# Nanobody design against a Gimesia Nif11 domain-containing protein

The starting design is a 124-residue nanobody (VHH) that meets a Nif11 domain-containing protein from Gimesia mainly through CDR3 and CDR2. All structures and binding outcomes here are computed, not measured.

Target: MTEKSPDDYREPLSSEAIAALSEEVAELVESCRGIFDQDELAGVDHYLNHNEPEMAFEGLLIDLINANRVPDSFDSDQWKRIAQTAGLPAGGVFDEDIWNKFCIWLEEKQ

Starting design: QVQLQESGGGLEQAGDSLRLSCAASGLTVSDYGMGWFRQAPGKEREFVAYILRGGDFTYYTNSVKGRFTISRDNAKNTVYLQMNSLKPEDTAVYYCARGKFYIPVKYPEEFDYWGQGTQVTVSS

Predicted structure:
């Protein structure tokens, strides 16, 4: 088992869970193509293509929150469930506070 | 032509502070995500700090959190790394780099322009 750096440590998802998460994140990315252009989503697609759906999803959330944009058919319960599957309540790879920021941002959208 | 040039490295004692600069030409630093990496002898280049385009989002590798601060001065087109409470483990060549993507990145292949590096040596 290759040990990750302390900064990147998380309980690894199984290969099957990674594949399922990747499909779900890809669907969310498709729902965002009306509010983000190709350059804004290139990094998200990069992480999906390198089997890193957790980082892809965190990056997409950071895009949504910073741009303060919501896709037309936004299902907040779906996004929360996927965030939990990606492990964000325990802290993100980029932002350890991403779950709290996301929950607050969601309340502001309702 | 795009160029990133690091400066400010040197020999310090543990507990000292040092500020690195990364002067850019041929690009506007506020338009891009910018990062600092370091490479100790015999090790792979590792992520240190990142600042997102626009300037509001930063993140750090755990070993430098609370000690290092990345920042940007748009008037000087320069990115900084303020390094406080230096430790011998911080000894490395430090590189400035531009991110390829608009979301946060941390792996070296996700950066497309690199400086030549500046040496920081921290003695115990």
């Amino acid at each position: 088992m290759t040990e990750k750096s302390p900064d990147d440590y998380r309980e690894p998802l199984s290969s099957e869970a990674i594949a399922a998460l990747s499909e779900e994140v890809a669907e969310l990315v498709e729902s965002c193509r009306g509010i983000f252009d190709q350059d804004e989503l290139a990094g998200v697609d990069h992480y999906l293509n390198h089997n890193e759906p957790e980082m892809a999803f965190e990056g997409l959330l950071i895009d949504l929150i910073n741009a303060n944009r919501v896709p037309d058919s936004f299902d907040s319960d779906q996004w929360k469930r996927i965030a939990q599957t990606a492990g964000l309540p325990a802290g993100g790879v980029f932002d350890e506070d991403i779950w709290n920021k996301f929950c607050i941002w969601l309340e502001e959208k309702q | 032509q795009v160029q990133l040039q690091e400066s400010g490295g040197g020999l310090e004692q543990a507990g000292d502070s040092l500020r690195l600069s990364c002067a850019a030409s041929g690009l506007t630093v506020s338009d891009y995500g910018m990062g600092w990496f370091r490479q100790a002898p015999g090790k792979e280049r590792e992520f240190v700090a990142y600042i997102l385009r626009g300037g509001d989002f930063t993140y750090y590798t755990n070993s430098v959190k609370g000690r290092f601060t990345i920042s940007r001065d748009n008037a000087k087109n320069t990115v900084y790394l303020q390094m406080n409470s230096l430790k011998p483990e911080d000894t490395a060549v430090y590189y400035c780099a531009r991110g390829k993507f608009y979301i946060p990145v941390k792996y070296p292949e996700e950066f497309d322009y690199w400086g030549q590096g500046t040496q920081v040596t921290v003695s115990s």

Numbering runs sequentially along each chain, without an antibody scheme. In CDR3, Phe101, Tyr102, Ile103 and Pro104 lie along the target's helices, with Lys106, Tyr107 and Glu110 gathered around target His46, Tyr47, Met55 and Phe94. In CDR2, Phe57 and Tyr59 rest against the target loop carrying Phe94, and framework Lys65 forms a salt bridge with target Glu96.

Each mutant is built on the best design so far, initially this one, and compared with it. Swaps are dropped unless described as kept.

## Pro104Trp

For Pro104Trp, the predicted outcome is a large loss of affinity. Proline sits against target Ile62 and Phe94, its backbone hydrogen-bonded to target Tyr47. The mutant cannot be placed reliably, probably because tryptophan is too bulky and no longer constrains the loop.

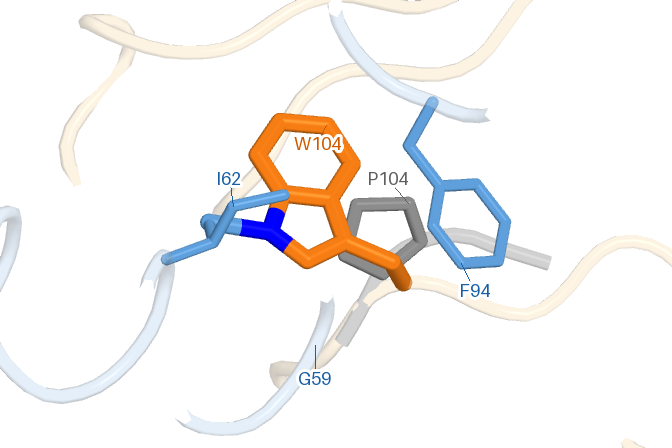
Pro104Trp near target Gly59, Ile62 and Phe94, with the old side chain gray, the new one orange and target residues blue. The close-ups each come from a single predicted structure, whose polar contacts are dashed; the text goes by what most predictions agree on, which may be fewer bonds.

## Phe101Trp

Binding-wise, Phe101Trp is predicted to be severely impaired. Phenylalanine covers target Ala42, Gly43 and His46, whereas tryptophan yields no trustworthy complex. This helix surface may suit a single ring better than a fused pair.

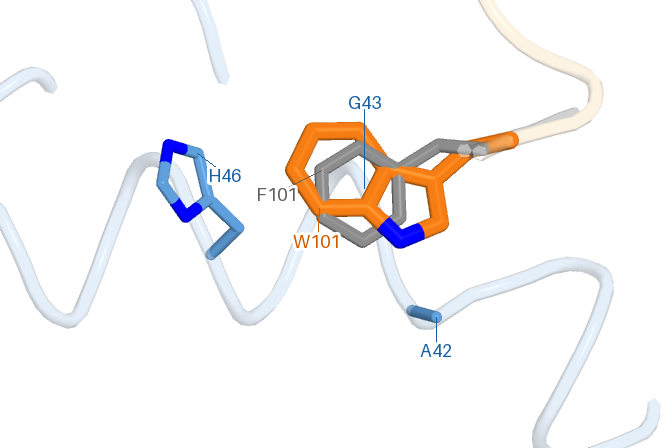
Phe101Trp beside target Ala42, Gly43 and His46.

## Lys106Pro

Lys106Pro leaves the nanobody a much weaker predicted binder. Lysine lies along target Met55, Val93 and Phe94; with proline, the binding mode is uncertain. Losing that reach and restricting the backbone could both matter.

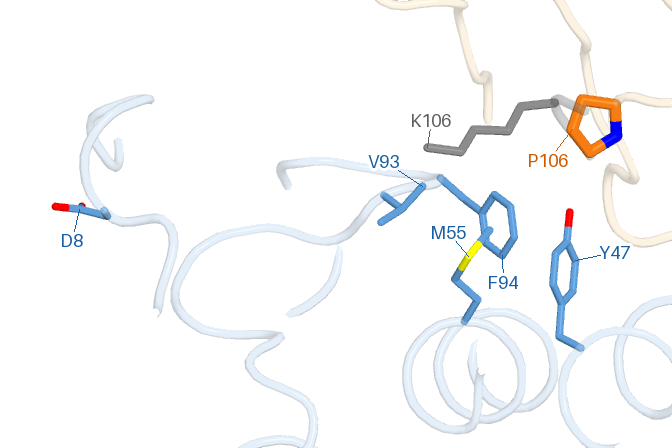
Lys106Pro with target Tyr47, Met55, Val93 and Phe94.

## Val105Met

In a word, the prediction for Val105Met is worse, and greatly so. This CDR3 valine only grazes target Tyr47 and Phe94, yet the mutant has no dependable placement. Such light contact does not explain the loss; valine may help shape the loop.

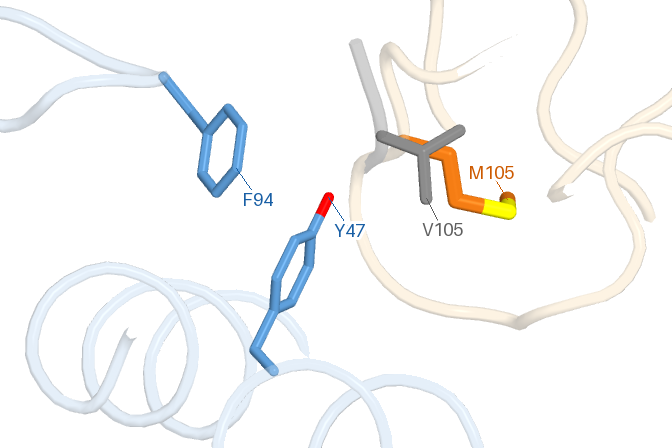
Val105Met near target Tyr47 and Phe94.

## Phe57Ser

Against the best design so far, Phe57Ser loses heavily on predicted affinity. The ring lies against target Phe94 and Asp95, while serine makes no lasting contact. Binder Tyr59 picks up target Asp95, but that apparently cannot replace the buried surface.

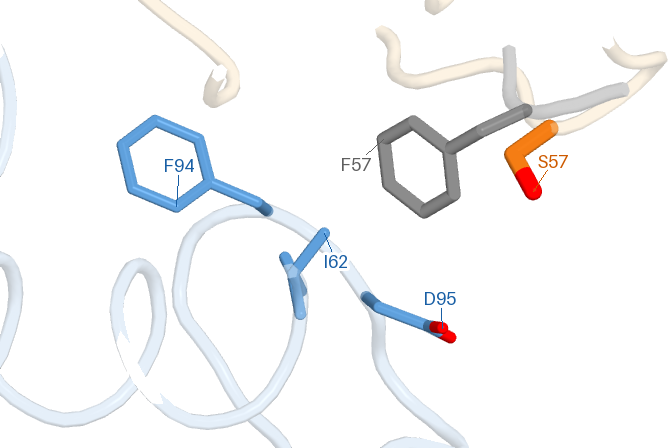
Phe57Ser with target Ile62, Phe94 and Asp95.

## Met34Ile/Phe57Tyr

For Met34Ile/Phe57Tyr, the predicted outcome is a gain of affinity, and both swaps are kept. Neither residue at CDR1 position 34 engages the target steadily. Tyr57 leaves target Phe94 and nestles among target Ile62, Ile65, Asn66, Asp95 and Lys101, hydrogen-bonding to Asp95 and, through backbone, Asn66.

Binder Leu52 now reaches target Ile62 and Asn66, and binder Arg53 reaches target Glu40, while binder Glu110 releases target His46. Tyrosine's ring and hydroxyl plausibly suit this partly polar site, but neither swap is tested alone.

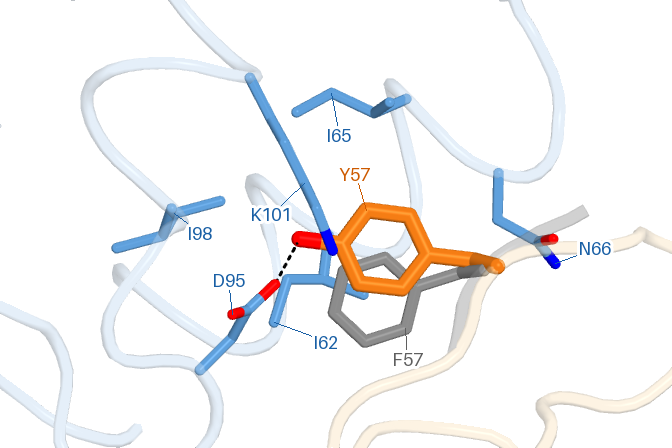
Phe57Tyr among target Ile62, Ile65, Asn66, Asp95 and Lys101, with the old binder laid onto the new pose.

## Tyr57Ile

Binding-wise, Tyr57Ile is predicted to be about unchanged, so tyrosine stays. Of tyrosine's partners, isoleucine retains only target Ile62. The nanobody shifts, giving up the new Leu52 and Arg53 contacts while its Glu110 regains target His46. Tyrosine's hydrogen bonds therefore look dispensable if a sizeable nonpolar side chain remains.

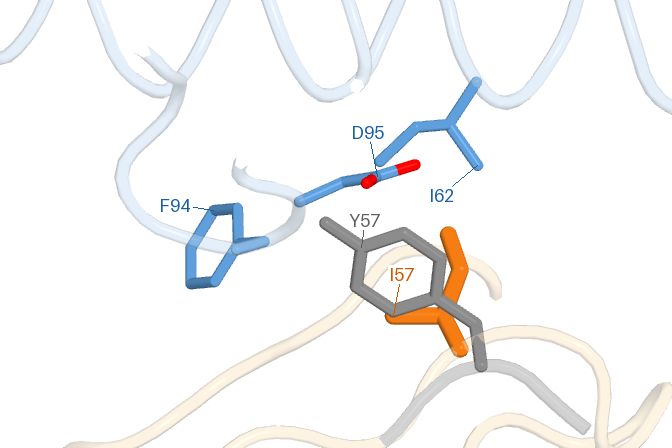
Tyr57Ile with target Ile62, Phe94 and Asp95, the old binder laid onto the new pose.

## Tyr59Pro/Ile103Phe

Tyr59Pro/Ile103Phe leaves a far weaker binder in the prediction. Tyr59 covers target Phe94 and Asp95, and Ile103 fits among target Gly43, Val44, Tyr47 and Asp63. No convincing complex emerges. Proline could distort CDR2 or phenylalanine could crowd the helices; the effects cannot be separated.

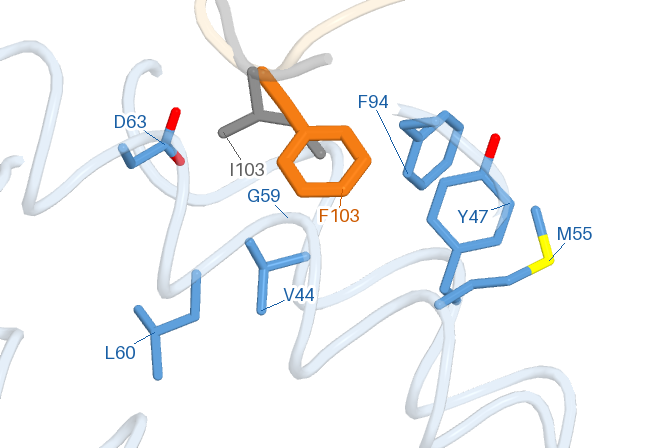
Ile103Phe among target Val44, Tyr47, Gly59 and Asp63.

## Gly55Ser

Summed up in a word, Gly55Ser is predicted to be worse. This CDR2 glycine only brushes target Asn66. Serine hydrogen-bonds to it, but the backbone hydrogen bonds linking binder Arg53 and Tyr57 to that same asparagine disappear. The trade appears unfavorable.

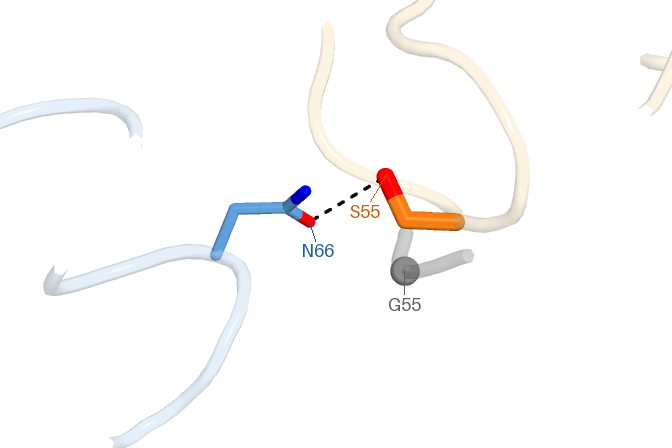
Gly55Ser beside target Asn66.

## Ile103Lys/Glu110Trp

Against the best design so far, Ile103Lys/Glu110Trp loses badly on computed affinity. Ile103 sits between the target's helices and Glu110 hydrogen-bonds to target Tyr47; the mutant finds no reliable fit. Burying a charge, or trading a polar partner for a bulky ring, could be responsible.

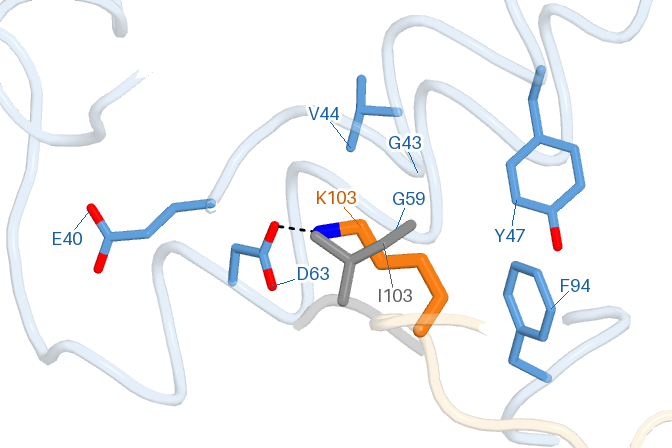
Ile103Lys among target Gly43, Val44, Tyr47 and Asp63.

## Tyr107Arg

For Tyr107Arg, the predicted outcome is a loss of affinity. Tyrosine leans on target Met55 and Val93. Arginine keeps Met55, loses Val93 and forms a salt bridge with target Glu52. That ion pair seems to be worth less than the ring's nonpolar contact.

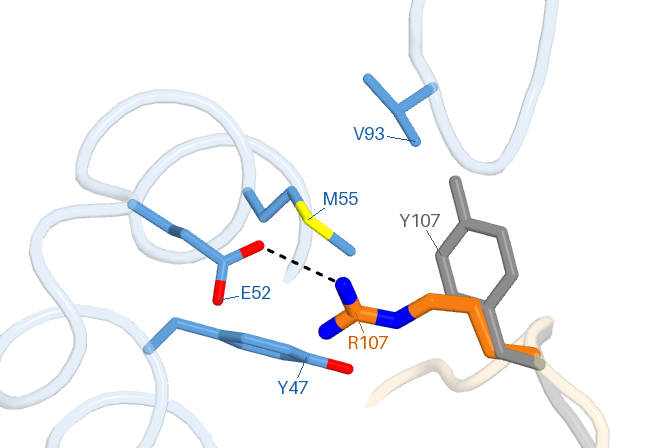
Tyr107Arg with target Tyr47, Glu52, Met55 and Val93.

## Pro104Ile

Binding-wise, Pro104Ile is modelled as impaired. Proline fits against target Gly59, Ile62 and Phe94, whereas isoleucine only skims Phe94 and loses the backbone hydrogen bond to target Tyr47. Binder Ile103 also leaves target Gly43 and Val44, and binder Arg53 leaves target Glu40. As with tryptophan, greasiness apparently cannot replace proline's compact, rigid shape.

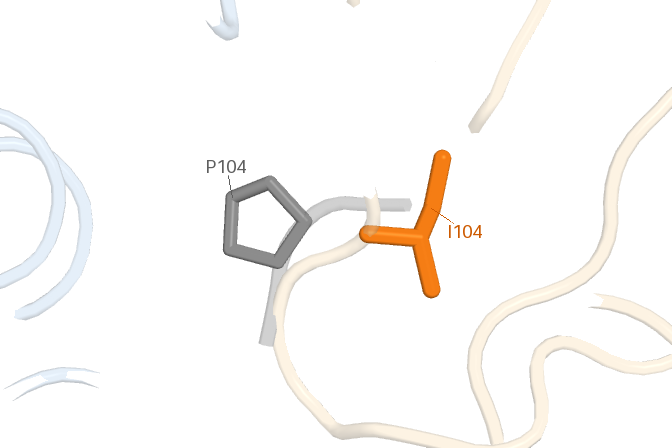
Pro104Ile, with the old binder laid onto the new pose and no target residue near enough to draw.

## Phe101Asn

Phe101Asn leaves the nanobody a much weaker predicted binder. Asparagine scarcely reaches target Ala42 and Gly43 and misses His46. Binder Arg53, Ile103 and Glu110 lose interactions with target Glu40, Asp63 and Tyr47, respectively. With tryptophan also disfavored, the site appears to want a ring of phenylalanine's size.

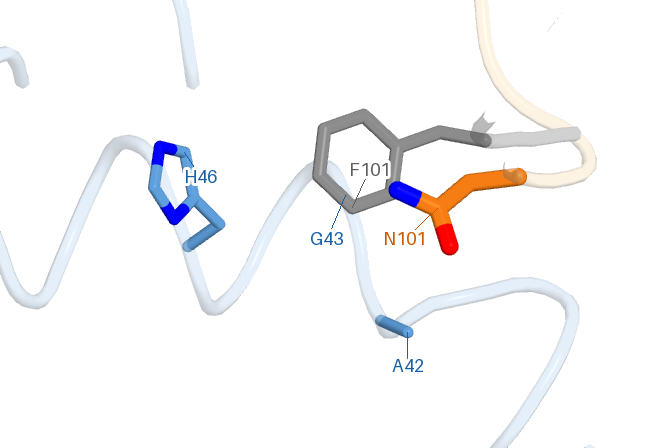
Phe101Asn beside target Ala42, Gly43 and His46.

## Gly55Ser/Lys106Arg

The one-word prediction for Gly55Ser/Lys106Arg is worse. Serine again bonds to target Asn66 while binder Tyr57 loses its backbone bond there. Arginine retains lysine's contact with target Phe94, but its hydrogen bond moves from the backbone of target Val93 to that of Phe94. Serine alone is already unfavorable, so arginine's contribution is unclear.

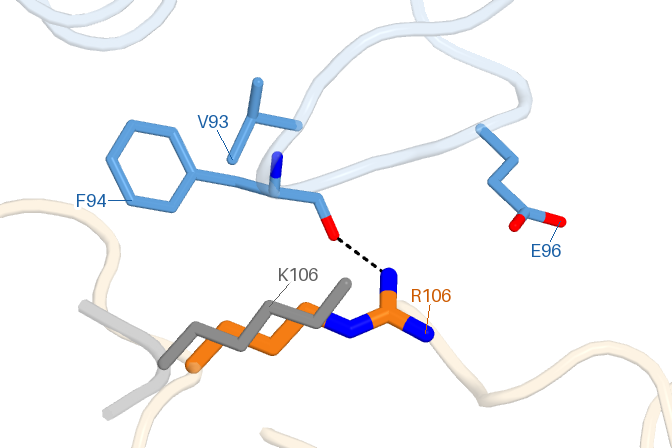
Lys106Arg with target Val93, Phe94 and Glu96.

## Gly55Ala

Against the best design so far, Gly55Ala loses by a wide margin on predicted affinity. Like glycine, alanine hardly meets target Asn66, yet binder Tyr57 loses its backbone bond to that residue. The turn may need a conformation that favors glycine, with serine's own hydrogen bond offering partial compensation.

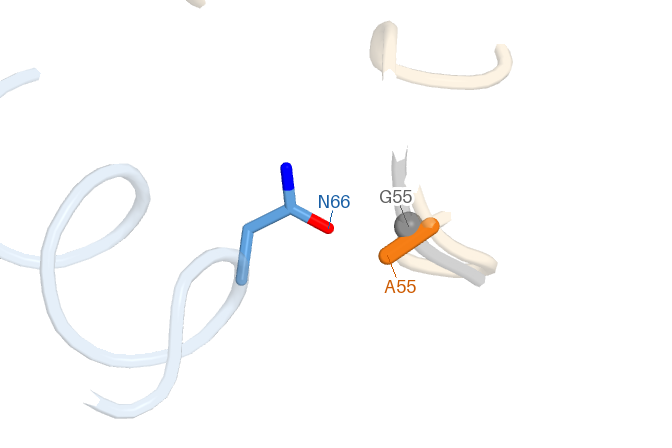
Gly55Ala beside target Asn66.

## Gly55Pro/Tyr57Lys

For Gly55Pro/Tyr57Lys, the predicted outcome is a large loss of affinity. Both original residues adjoin target Asn66, and the mutant's placement is unresolved. Proline may strain the turn, or lysine may sit poorly near target Ile62, Ile65 and Lys101; neither is isolated.

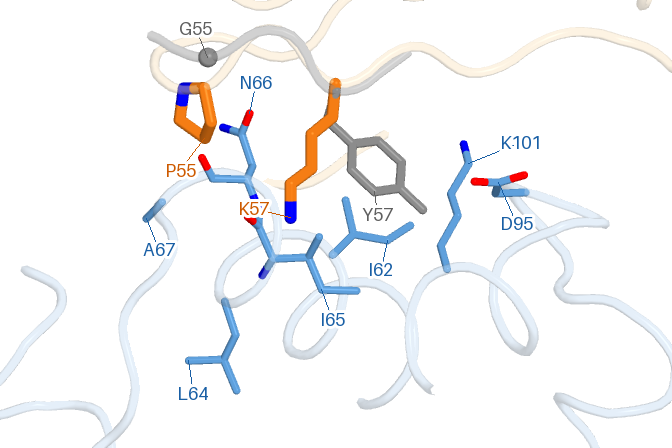
Gly55Pro/Tyr57Lys near target Ile62, Ile65, Asn66 and Lys101, with the mutant laid onto the earlier design's pose.

## Tyr102Leu

Binding-wise, Tyr102Leu is predicted to be improved, and the swap is kept. Leucine rests against target Asp39 and Glu40 just as tyrosine does, while binder Arg53 gains a salt bridge with target Asp63. The smaller side chain may let that arginine settle into the acidic patch, since position 102's own contacts do not explain the gain.

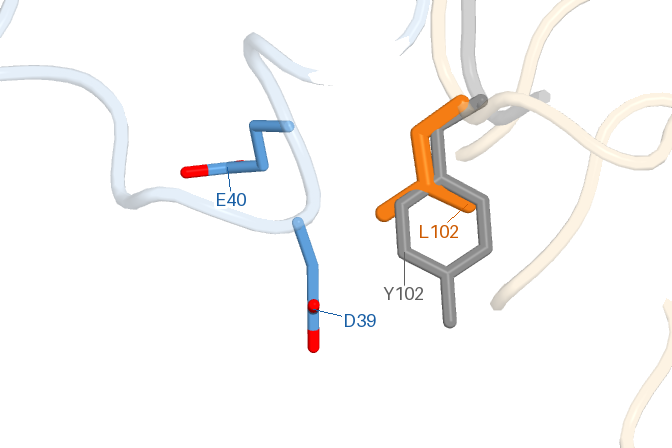
Tyr102Leu beside target Asp39 and Glu40.

## Tyr57Arg/Tyr59Arg

Tyr57Arg/Tyr59Arg leaves a far weaker binder in the prediction. The tyrosines together cover target Ile62, Ile65, Phe94 and Asp95, and the arginines give no credible complex. Despite nearby acidic residues, this surface seems to need nonpolar cover, though either swap could dominate.

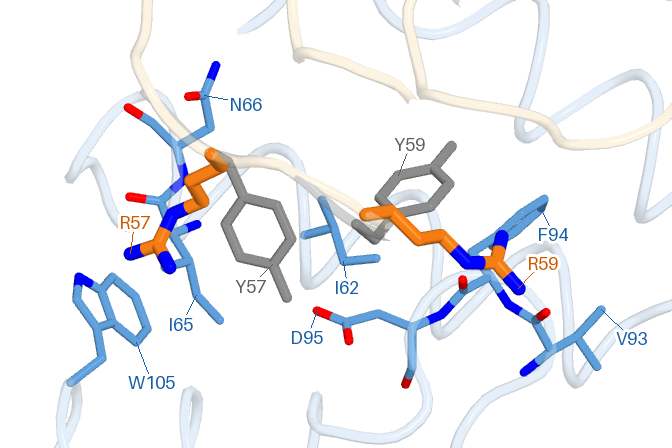
Tyr57Arg/Tyr59Arg near target Ile62, Ile65, Phe94 and Asp95, with the mutant laid onto the earlier design's pose.

## Met34Ile/Phe57Tyr/Tyr102Leu

The best design overall carries Met34Ile/Phe57Tyr/Tyr102Leu. It is predicted to bind far better than the start, with a confidently modelled interface.

Final design: QVQLQESGGGLEQAGDSLRLSCAASGLTVSDYGIGWFRQAPGKEREFVAYILRGGDYTYYTNSVKGRFTISRDNAKNTVYLQMNSLKPEDTAVYYCARGKFLIPVKYPEEFDYWGQGTQVTVSS

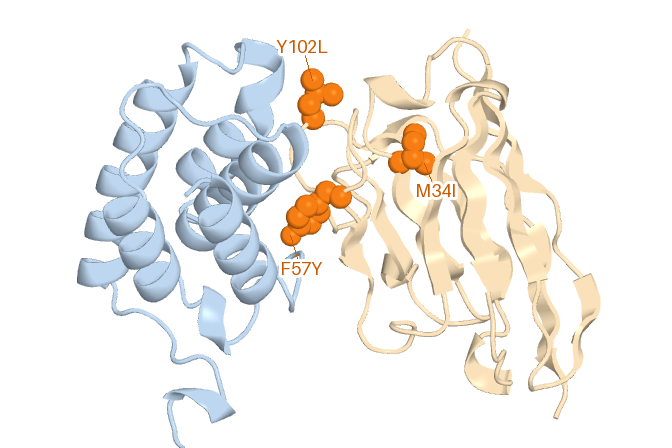
The final complex, with the target pale blue, the binder pale orange and the side chains that differ from the start as orange spheres.

## What this target wants

The predictions favor a closely fitted, mostly nonpolar CDR3: Phe101 over target Ala42, Gly43 and His46, Ile103 between the helices, and Pro104 against target Ile62 and Phe94. They prefer leucine to tyrosine at binder position 102, and support retaining Val105, a long side chain such as Lys106, and Tyr107 against target Met55.

In CDR2, they favor glycine at 55 and a substantial side chain with nonpolar surface at 57, where tyrosine and isoleucine fare similarly. Binder Tyr59 covers target Phe94, although it is never changed alone. Polar partners complete the modelled interface: binder Arg53 with target Glu40 and Asp63, binder Glu110 with target Tyr47, and framework Asn62 and Lys65 with target Glu96 and Asp97.

The predictions disfavor tryptophan at binder positions 101 or 104, small polar residues at 57 or 101, and replacing the glycine or proline that appear to shape the loops. They also argue against exchanging aromatic contacts for positive charges simply because the target is acidic: a new salt bridge or hydrogen bond can come with weaker predicted binding when it displaces existing contacts.